# Mutations in a minibinder against phosphopantetheine adenylyltransferase

The target was phosphopantetheine adenylyltransferase from Bacteroidota, an enzyme of coenzyme A biosynthesis. The site comprised helical surfaces with neighbouring strands and loops, which the 91-residue minibinder met mainly through its own strands.

Target sequence: MKKAVFSGSFDPITKGHEDIVMKALPLFDEVIVAIGINNVKKYTFSLEQRIQWIKDTFADCPKVKVMSYEGLTVNFCKENGANFIIRGLRGAADLEYETTIAEANKKINPDVETVFFLTEPSLRCVSSTVVKDLLKHNYPVAGFVPDKVVIKSI

Starting design: GEVYEFHVTVDVDKDGEVTATITASDDIAAEVDAVLDDNQLYVLVEADVDDEIIQFAKIIDDVEDDDKEVHVTFKQGDDRPDNEVDVEIVN

In silico complex, binder last:
């Protein structure tokens, strides 16, 4: 069983996140969209809301599961029998940096492989921070979040 | 962006067992782990910065069981991949 983890805060989920997961689905039997949480961070949206947005986004994708976790992604992988970490790459400049991270992940959890998907050029500027900035200034966020994600206010 | 610093202290005992701790700028949530294998110290940081879960890693060569502390500072600048990493080994 090929099980992969795609971790993030998803505060909120964006079209960038959606794109990476959709690219991964043909390669794996299960993709866990894993919400990393930490007690010291103040999130904009509740965990319950972030989970529901991910469920809505991938409602037609039975391979997608949503979970939350604390601690390192590589340890979450071990706890859930996931042998793959999914990451997006925005450009060649990130590759050397990401390969060092992937090597360190592998030393900590020898059962894991890191799989990279290239970020679409049109989505490189999409981030949760950009979405929150738009909301703060009352700009629409359509085109930045998945179509099924409706955010009324921040 | 903002500039963030992550200060990692890795204690290496005489048996080669490794304990890592981390202090981050401001109220940034960060986790760390480290592994010593074949005299290479692998340090991995995972942090929630600017609404992204990001990672930093450094592989430090020539770390032996008798090295007592390794200090690793990750500094995230405005330009990726120009993040700065400083390493100090304390015997």

All structures and mutational effects came from computational assessment of the interface, not from experiment. Each variant was built on and compared with the incumbent, the best design up to that point. Mutations always refer to the binder.

## Leu44Gln

Leu44Gln was predicted to impair binding severely. Leu44, on strand 4, had packed against the target's helical Ala104, Asn105 and Ile108. Glutamine replaced this packing with a hydrogen bond to Asn105, apparently a poor exchange on a largely nonpolar patch.

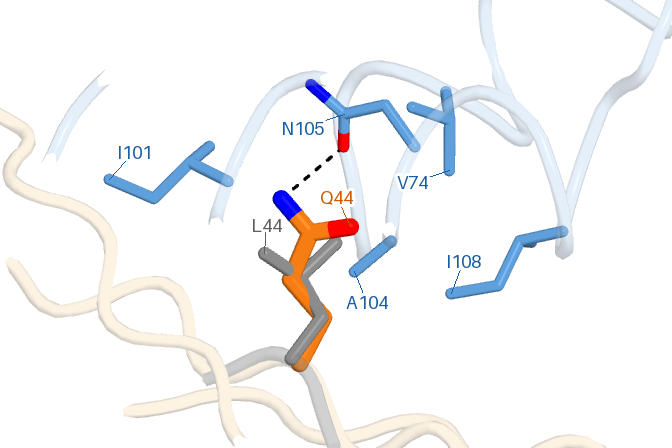
Leu44Gln, with the old side chain in gray, the new in orange, and target residues including Ala104, Asn105 and Ile108 in blue. Throughout, dashed lines are the polar contacts of just the one model drawn; only those that persist from model to model count as bonds in the text.

## Glu31Leu, Leu44Met and Ile53Asn

Together, Glu31Leu, Leu44Met and Ile53Asn were predicted to impair binding. Leu31 kept contact with target Gly71 but lost Leu72 and the hydrogen bond to Asn38. Met44 exchanged target Asn105 for Ile101, while Asn53 gave up packing on target Gly8. Binder Asp48 also lost its bonds to target Ser9 and Lys41. No single cause was isolated.

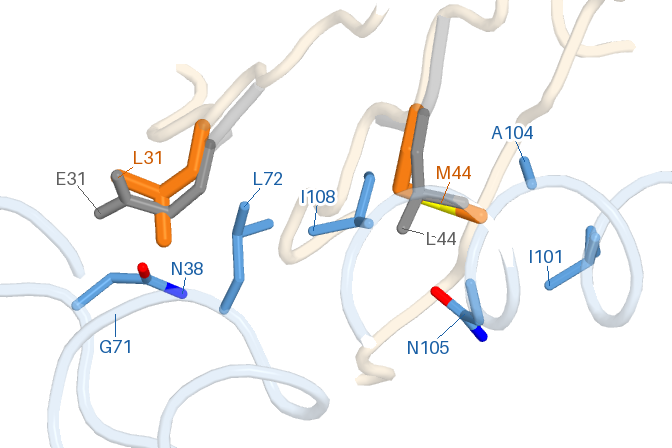
Leu44Met and Glu31Leu near target Asn38, Gly71, Leu72, Ala104 and Ile108.

## Asp50Glu

Asp50Glu left predicted binding essentially unchanged. This loop residue hydrogen-bonded to target Thr129 through its backbone, which the longer side chain did not disturb.

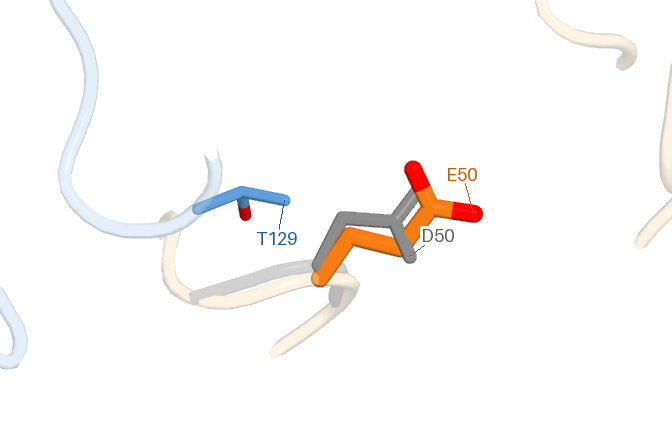
Asp50Glu beside target Thr129.

## Leu44Ile

Leu44Ile was predicted to impair binding. Isoleucine touched the same target residues, Ala104, Asn105 and Ile108, so the contacts did not explain the loss. Branching closer to the backbone may have worsened the fit.

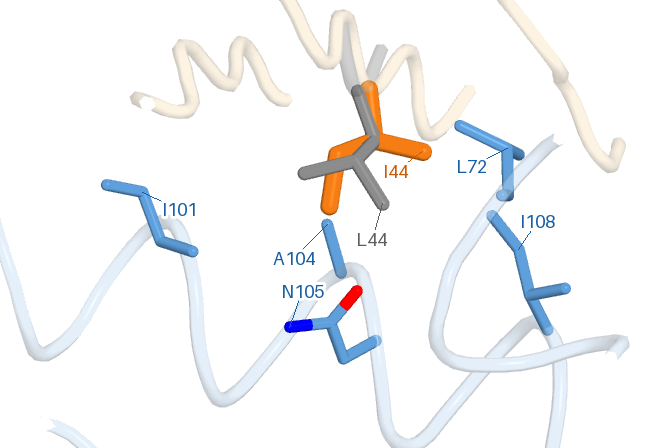
Leu44Ile near target Ala104, Asn105 and Ile108.

## Ile28Asn

No appreciable change in binding was predicted for Ile28Asn. The loop isoleucine had only grazed target Val40, and asparagine made no persistent contact, consistent with a peripheral position.

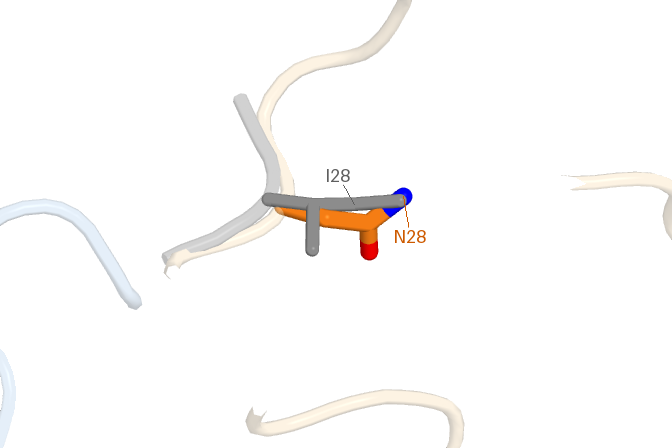
Ile28Asn, with no target residue close enough to be drawn.

## Tyr42Arg, Asp51Gln and Glu52Arg

Combining Tyr42Arg, Asp51Gln and Glu52Arg was predicted to impair binding greatly, and the complex could not be modelled reliably. Tyr42 had rested against target Glu103 and Lys107, Asp51 had formed salt bridges with target Lys41 and Lys132, and Glu52 had brushed target Ser127. The added positive charge may have been unfavourable near these lysines.

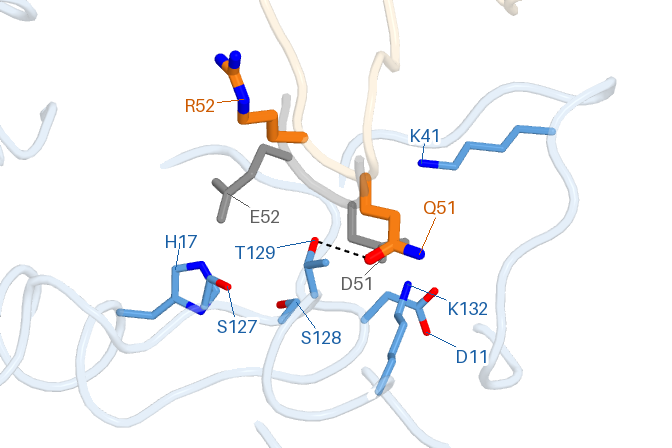
Asp51Gln and Glu52Arg near target Lys41, Ser127, Thr129 and Lys132.

## Tyr42Phe, Glu46Phe and Asp48Glu

A large impairment of binding was predicted for Tyr42Phe, Glu46Phe and Asp48Glu, all on strand 4. The variant had no dependable placement on the target. In the incumbent, Glu46 hydrogen-bonded to target Tyr69 and Thr73, and Asp48 engaged target Ser9 and Lys41. Phenylalanine could not supply the bonds made by Glu46, although the other mutations may have contributed.

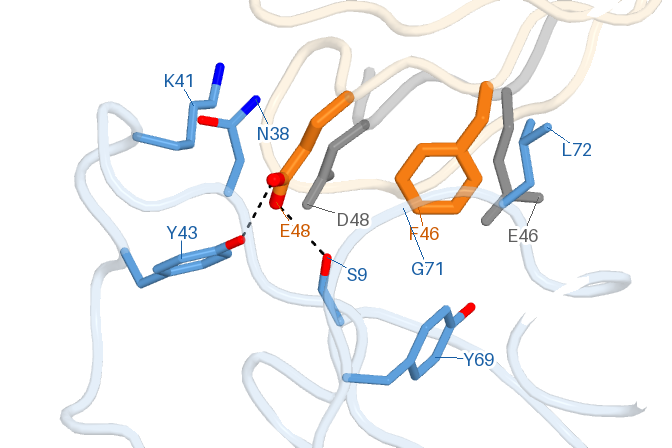
Asp48Glu and Glu46Phe near target Ser9, Lys41, Tyr69 and Leu72.

## Glu46Leu

On its own, Glu46Leu was predicted to impair binding severely, again leaving the binding mode uncertain. Glutamate had packed against target Leu72 while bonding to Tyr69 and to the side chain and backbone of Thr73. Leucine offered only packing, suggesting that the position needed a polar tip.

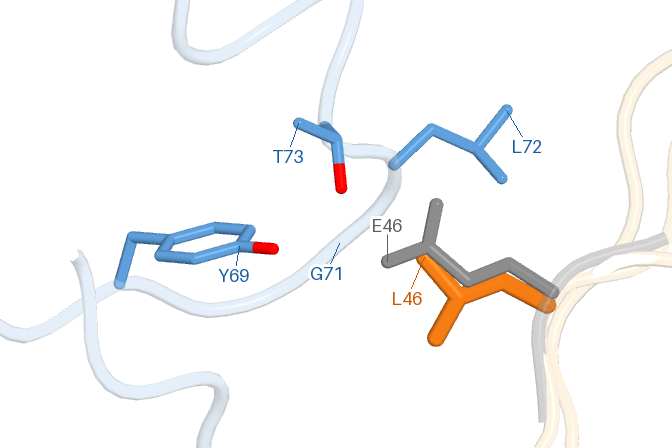
Glu46Leu near target Tyr69, Gly71, Leu72 and Thr73.

## Ile22Val, Tyr42Phe and Phe74Val

The set Ile22Val, Tyr42Phe and Phe74Val was predicted to impair binding. Phe42 preserved the packing on target Glu103 and Lys107, and positions 22 and 74 had no lasting target contact before or after. Shrinking these nonpolar side chains may have disturbed the binder's fold, but a role for the tyrosine hydroxyl was not excluded.

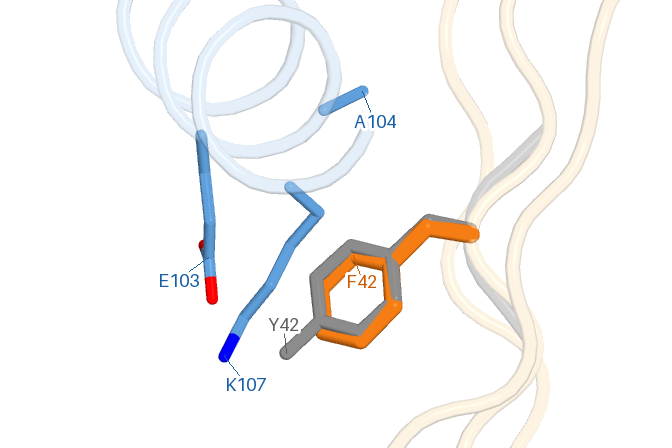
Tyr42Phe beside target Glu103, Ala104 and Lys107.

## Ala29Arg

Ala29Arg was predicted to be about neutral for binding. The loop alanine had touched target Asn38, whereas arginine also reached Gly36, Ile37 and Lys41. The wider contact may have been offset by the cost of ordering a flexible, positive side chain beside a lysine.

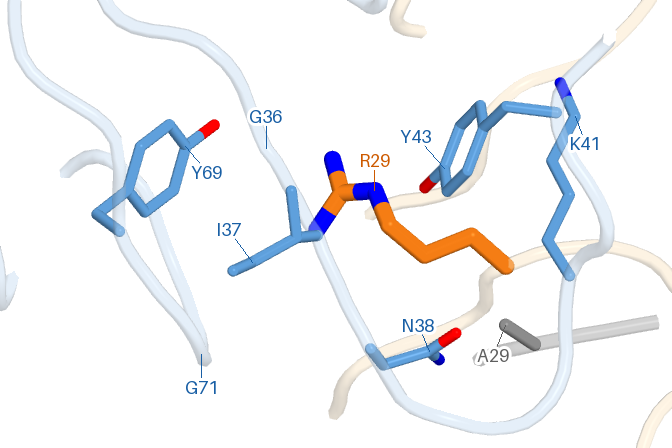
Ala29Arg near target Gly36, Ile37, Asn38 and Lys41.

## Gln55Trp

Predicted binding stayed about the same with Gln55Trp, on strand 5. Tryptophan kept the backbone bond to target Tyr97 and the packing on Ile101, and spread over Thr73, Ile85, Arg87 and Asn105. However, the hydrogen bond to Arg87 disappeared, as did that between binder Glu46 and target Tyr69. Gains and losses may have cancelled.

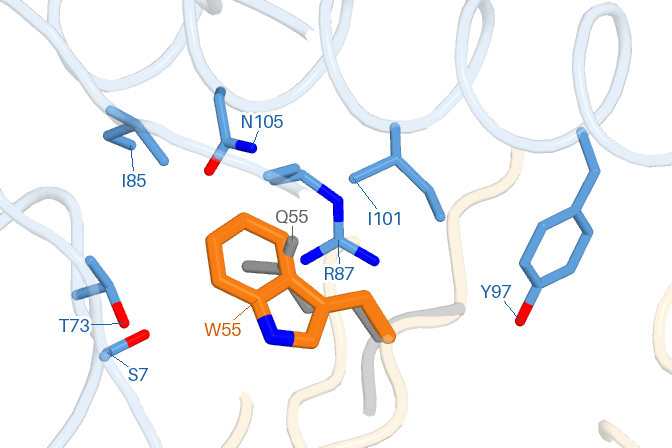
Gln55Trp among target Thr73, Ile85, Arg87, Tyr97, Ile101 and Asn105.

## Ile53Glu

Ile53Glu was predicted to impair binding. Like isoleucine, glutamate lay against target Gly8, and it added a hydrogen bond to that residue's backbone. This probably did not repay the cost of partly burying a charge. Binder Glu46 also lost its bond to target Tyr69.

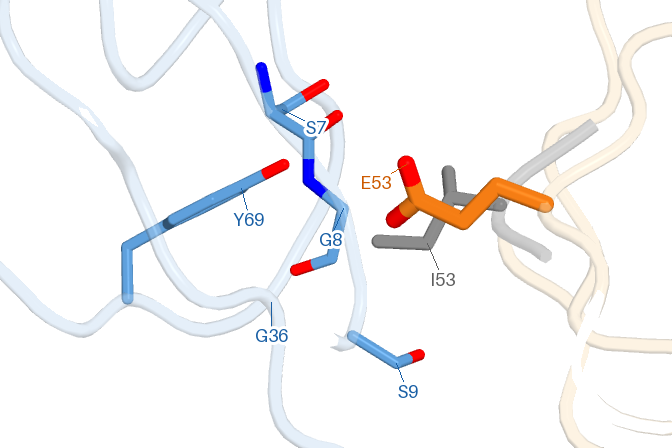
Ile53Glu near target Ser7, Gly8 and Ser9.

## Glu31Asp

Glu31Asp was predicted to improve binding, and this variant became the incumbent. The shorter strand 3 side chain still packed on target Gly71 and Leu72 but no longer hydrogen-bonded to Asn38. No new contact explained the gain; aspartate may simply have fitted the space with less strain.

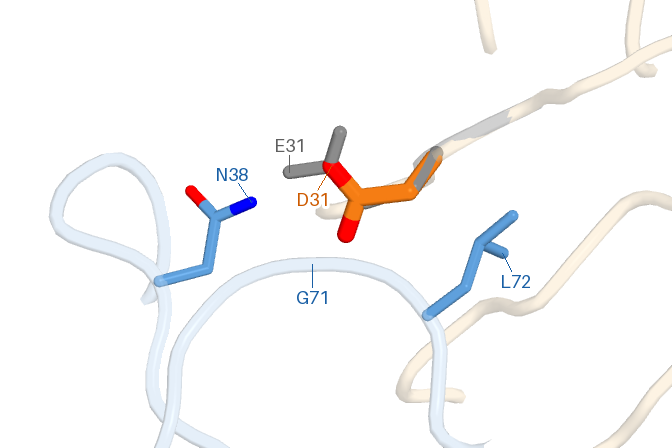
Glu31Asp near target Asn38, Gly71 and Leu72.

## Glu46Gln, Ile53Leu and Phe56Met

Added to the Asp31 design, Glu46Gln, Ile53Leu and Phe56Met were predicted to improve binding further, and all were carried forward. Gln46 lost the bond to target Tyr69, kept those to Thr73 and gained one to the Gly71 backbone, plausibly because an amide can donate hydrogen bonds as well as accept them. Leu53 covered target Ser7 as well as Gly8. Met56, like Phe56, only skimmed target Tyr97 and Ile101. Binder Gln55 also gained a bond to target Asn105. The individual contributions were not separated.

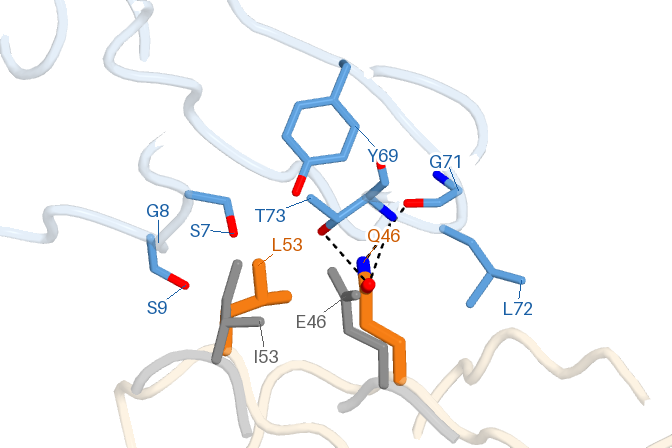
Glu46Gln and Ile53Leu near target Ser7, Gly8, Gly71 and Thr73.

## Gln40Lys, Asp51Gly and Lys58Ala

Gln40Lys, Asp51Gly and Lys58Ala had little net effect on predicted binding and were not retained. Positions 40 and 58 made little or no target contact. Gly51 gave up the salt bridges to target Lys41 and Lys132 and the hydrogen bond to Thr129, and binder Asp48 lost its Lys41 bridge. Removing a negative charge from beside target Asp11 may have compensated.

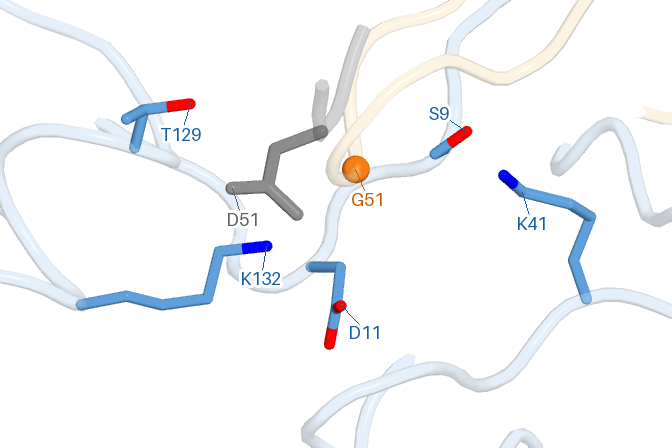
Asp51Gly near target Asp11, Lys41, Thr129 and Lys132.

## Ala29Pro

Ala29Pro was predicted neither to improve nor to impair binding appreciably. In the incumbent, Ala29 packed on target Val40 and made a backbone hydrogen bond to Asn38. Proline, which has no backbone NH, lost that bond but packed against both residues.

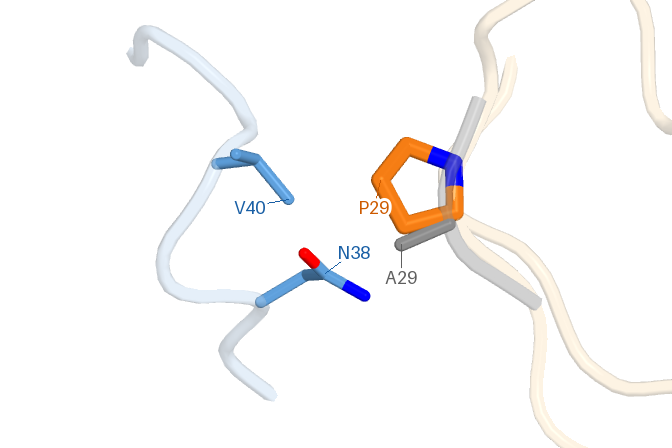
Ala29Pro beside target Asn38 and Val40.

## Leu44Ile, Leu53Tyr and Arg80Gly

With Leu44Ile, Leu53Tyr and Arg80Gly, binding was predicted to be strongly impaired. Ile44 lost contact with target Asn105, as did the hydrogen bond from binder Gln55. Tyr53 kept target Gly8 but exchanged Ser7 for Gly36, and Gly80 removed a marginal contact with target Asp94. Leu44Ile had already been unfavourable alone, and the bulky ring at position 53 may have added to the penalty.

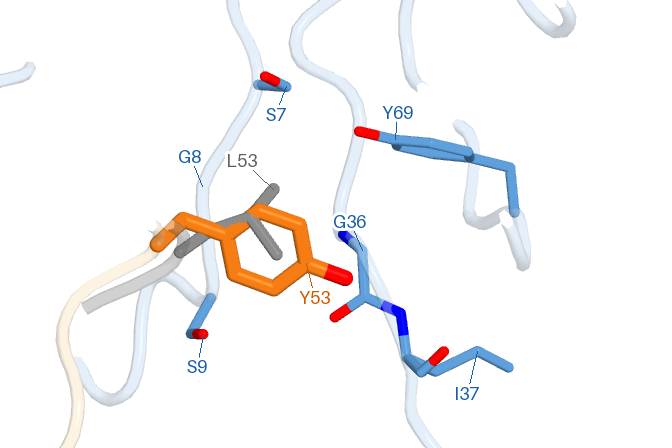
Leu53Tyr near target Ser7, Gly8 and Gly36.

## Final design and preferences of the target

The best design carried Glu31Asp, Glu46Gln, Ile53Leu and Phe56Met. It was predicted to bind better than the starting design, with a confidently modelled interface.

Final sequence: GEVYEFHVTVDVDKDGEVTATITASDDIAADVDAVLDDNQLYVLVQADVDDELIQMAKIIDDVEDDDKEVHVTFKQGDDRPDNEVDVEIVN

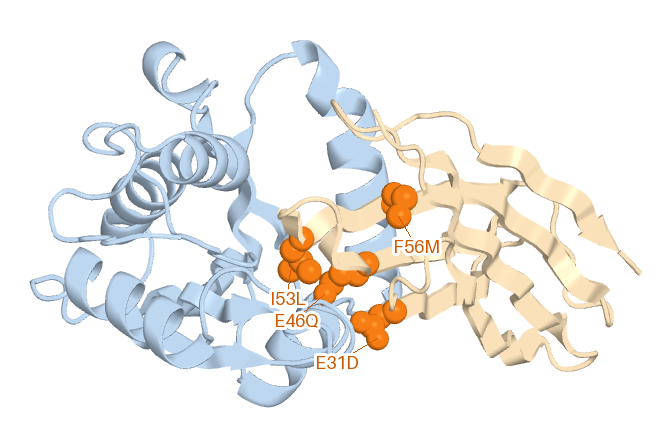
The final complex, with the target in pale blue, the binder in pale orange and the side chains that differ from the start as orange spheres.

The predictions favoured leucine at binder position 44, against target Ala104, Asn105 and Ile108, over both glutamine and isoleucine. Position 46 called for a side chain able to hydrogen-bond around target Gly71 and Thr73, such as glutamine or glutamate; both variants with a nonpolar residue there fared very poorly. Position 53 appeared to suit a medium-sized aliphatic residue over target Ser7 and Gly8. Glutamate there was unfavourable, as were combinations containing asparagine or tyrosine. At position 31, the shorter aspartate was preferred to glutamate.

Binder Tyr42, Asp48 and Gln55 provided supporting contacts, although Gln55 could be exchanged for tryptophan. Loop positions 28, 29 and 50 tolerated the substitutions tried, and the salt bridges of Asp51 appeared dispensable in one combination. The results counselled caution in adding positive charge near the target's lysines or shrinking nonpolar residues away from the interface, though both were tested mainly in combinations. Overall, the predictions favoured well-fitted side chains and satisfied polar groups over simply enlarging the contact surface.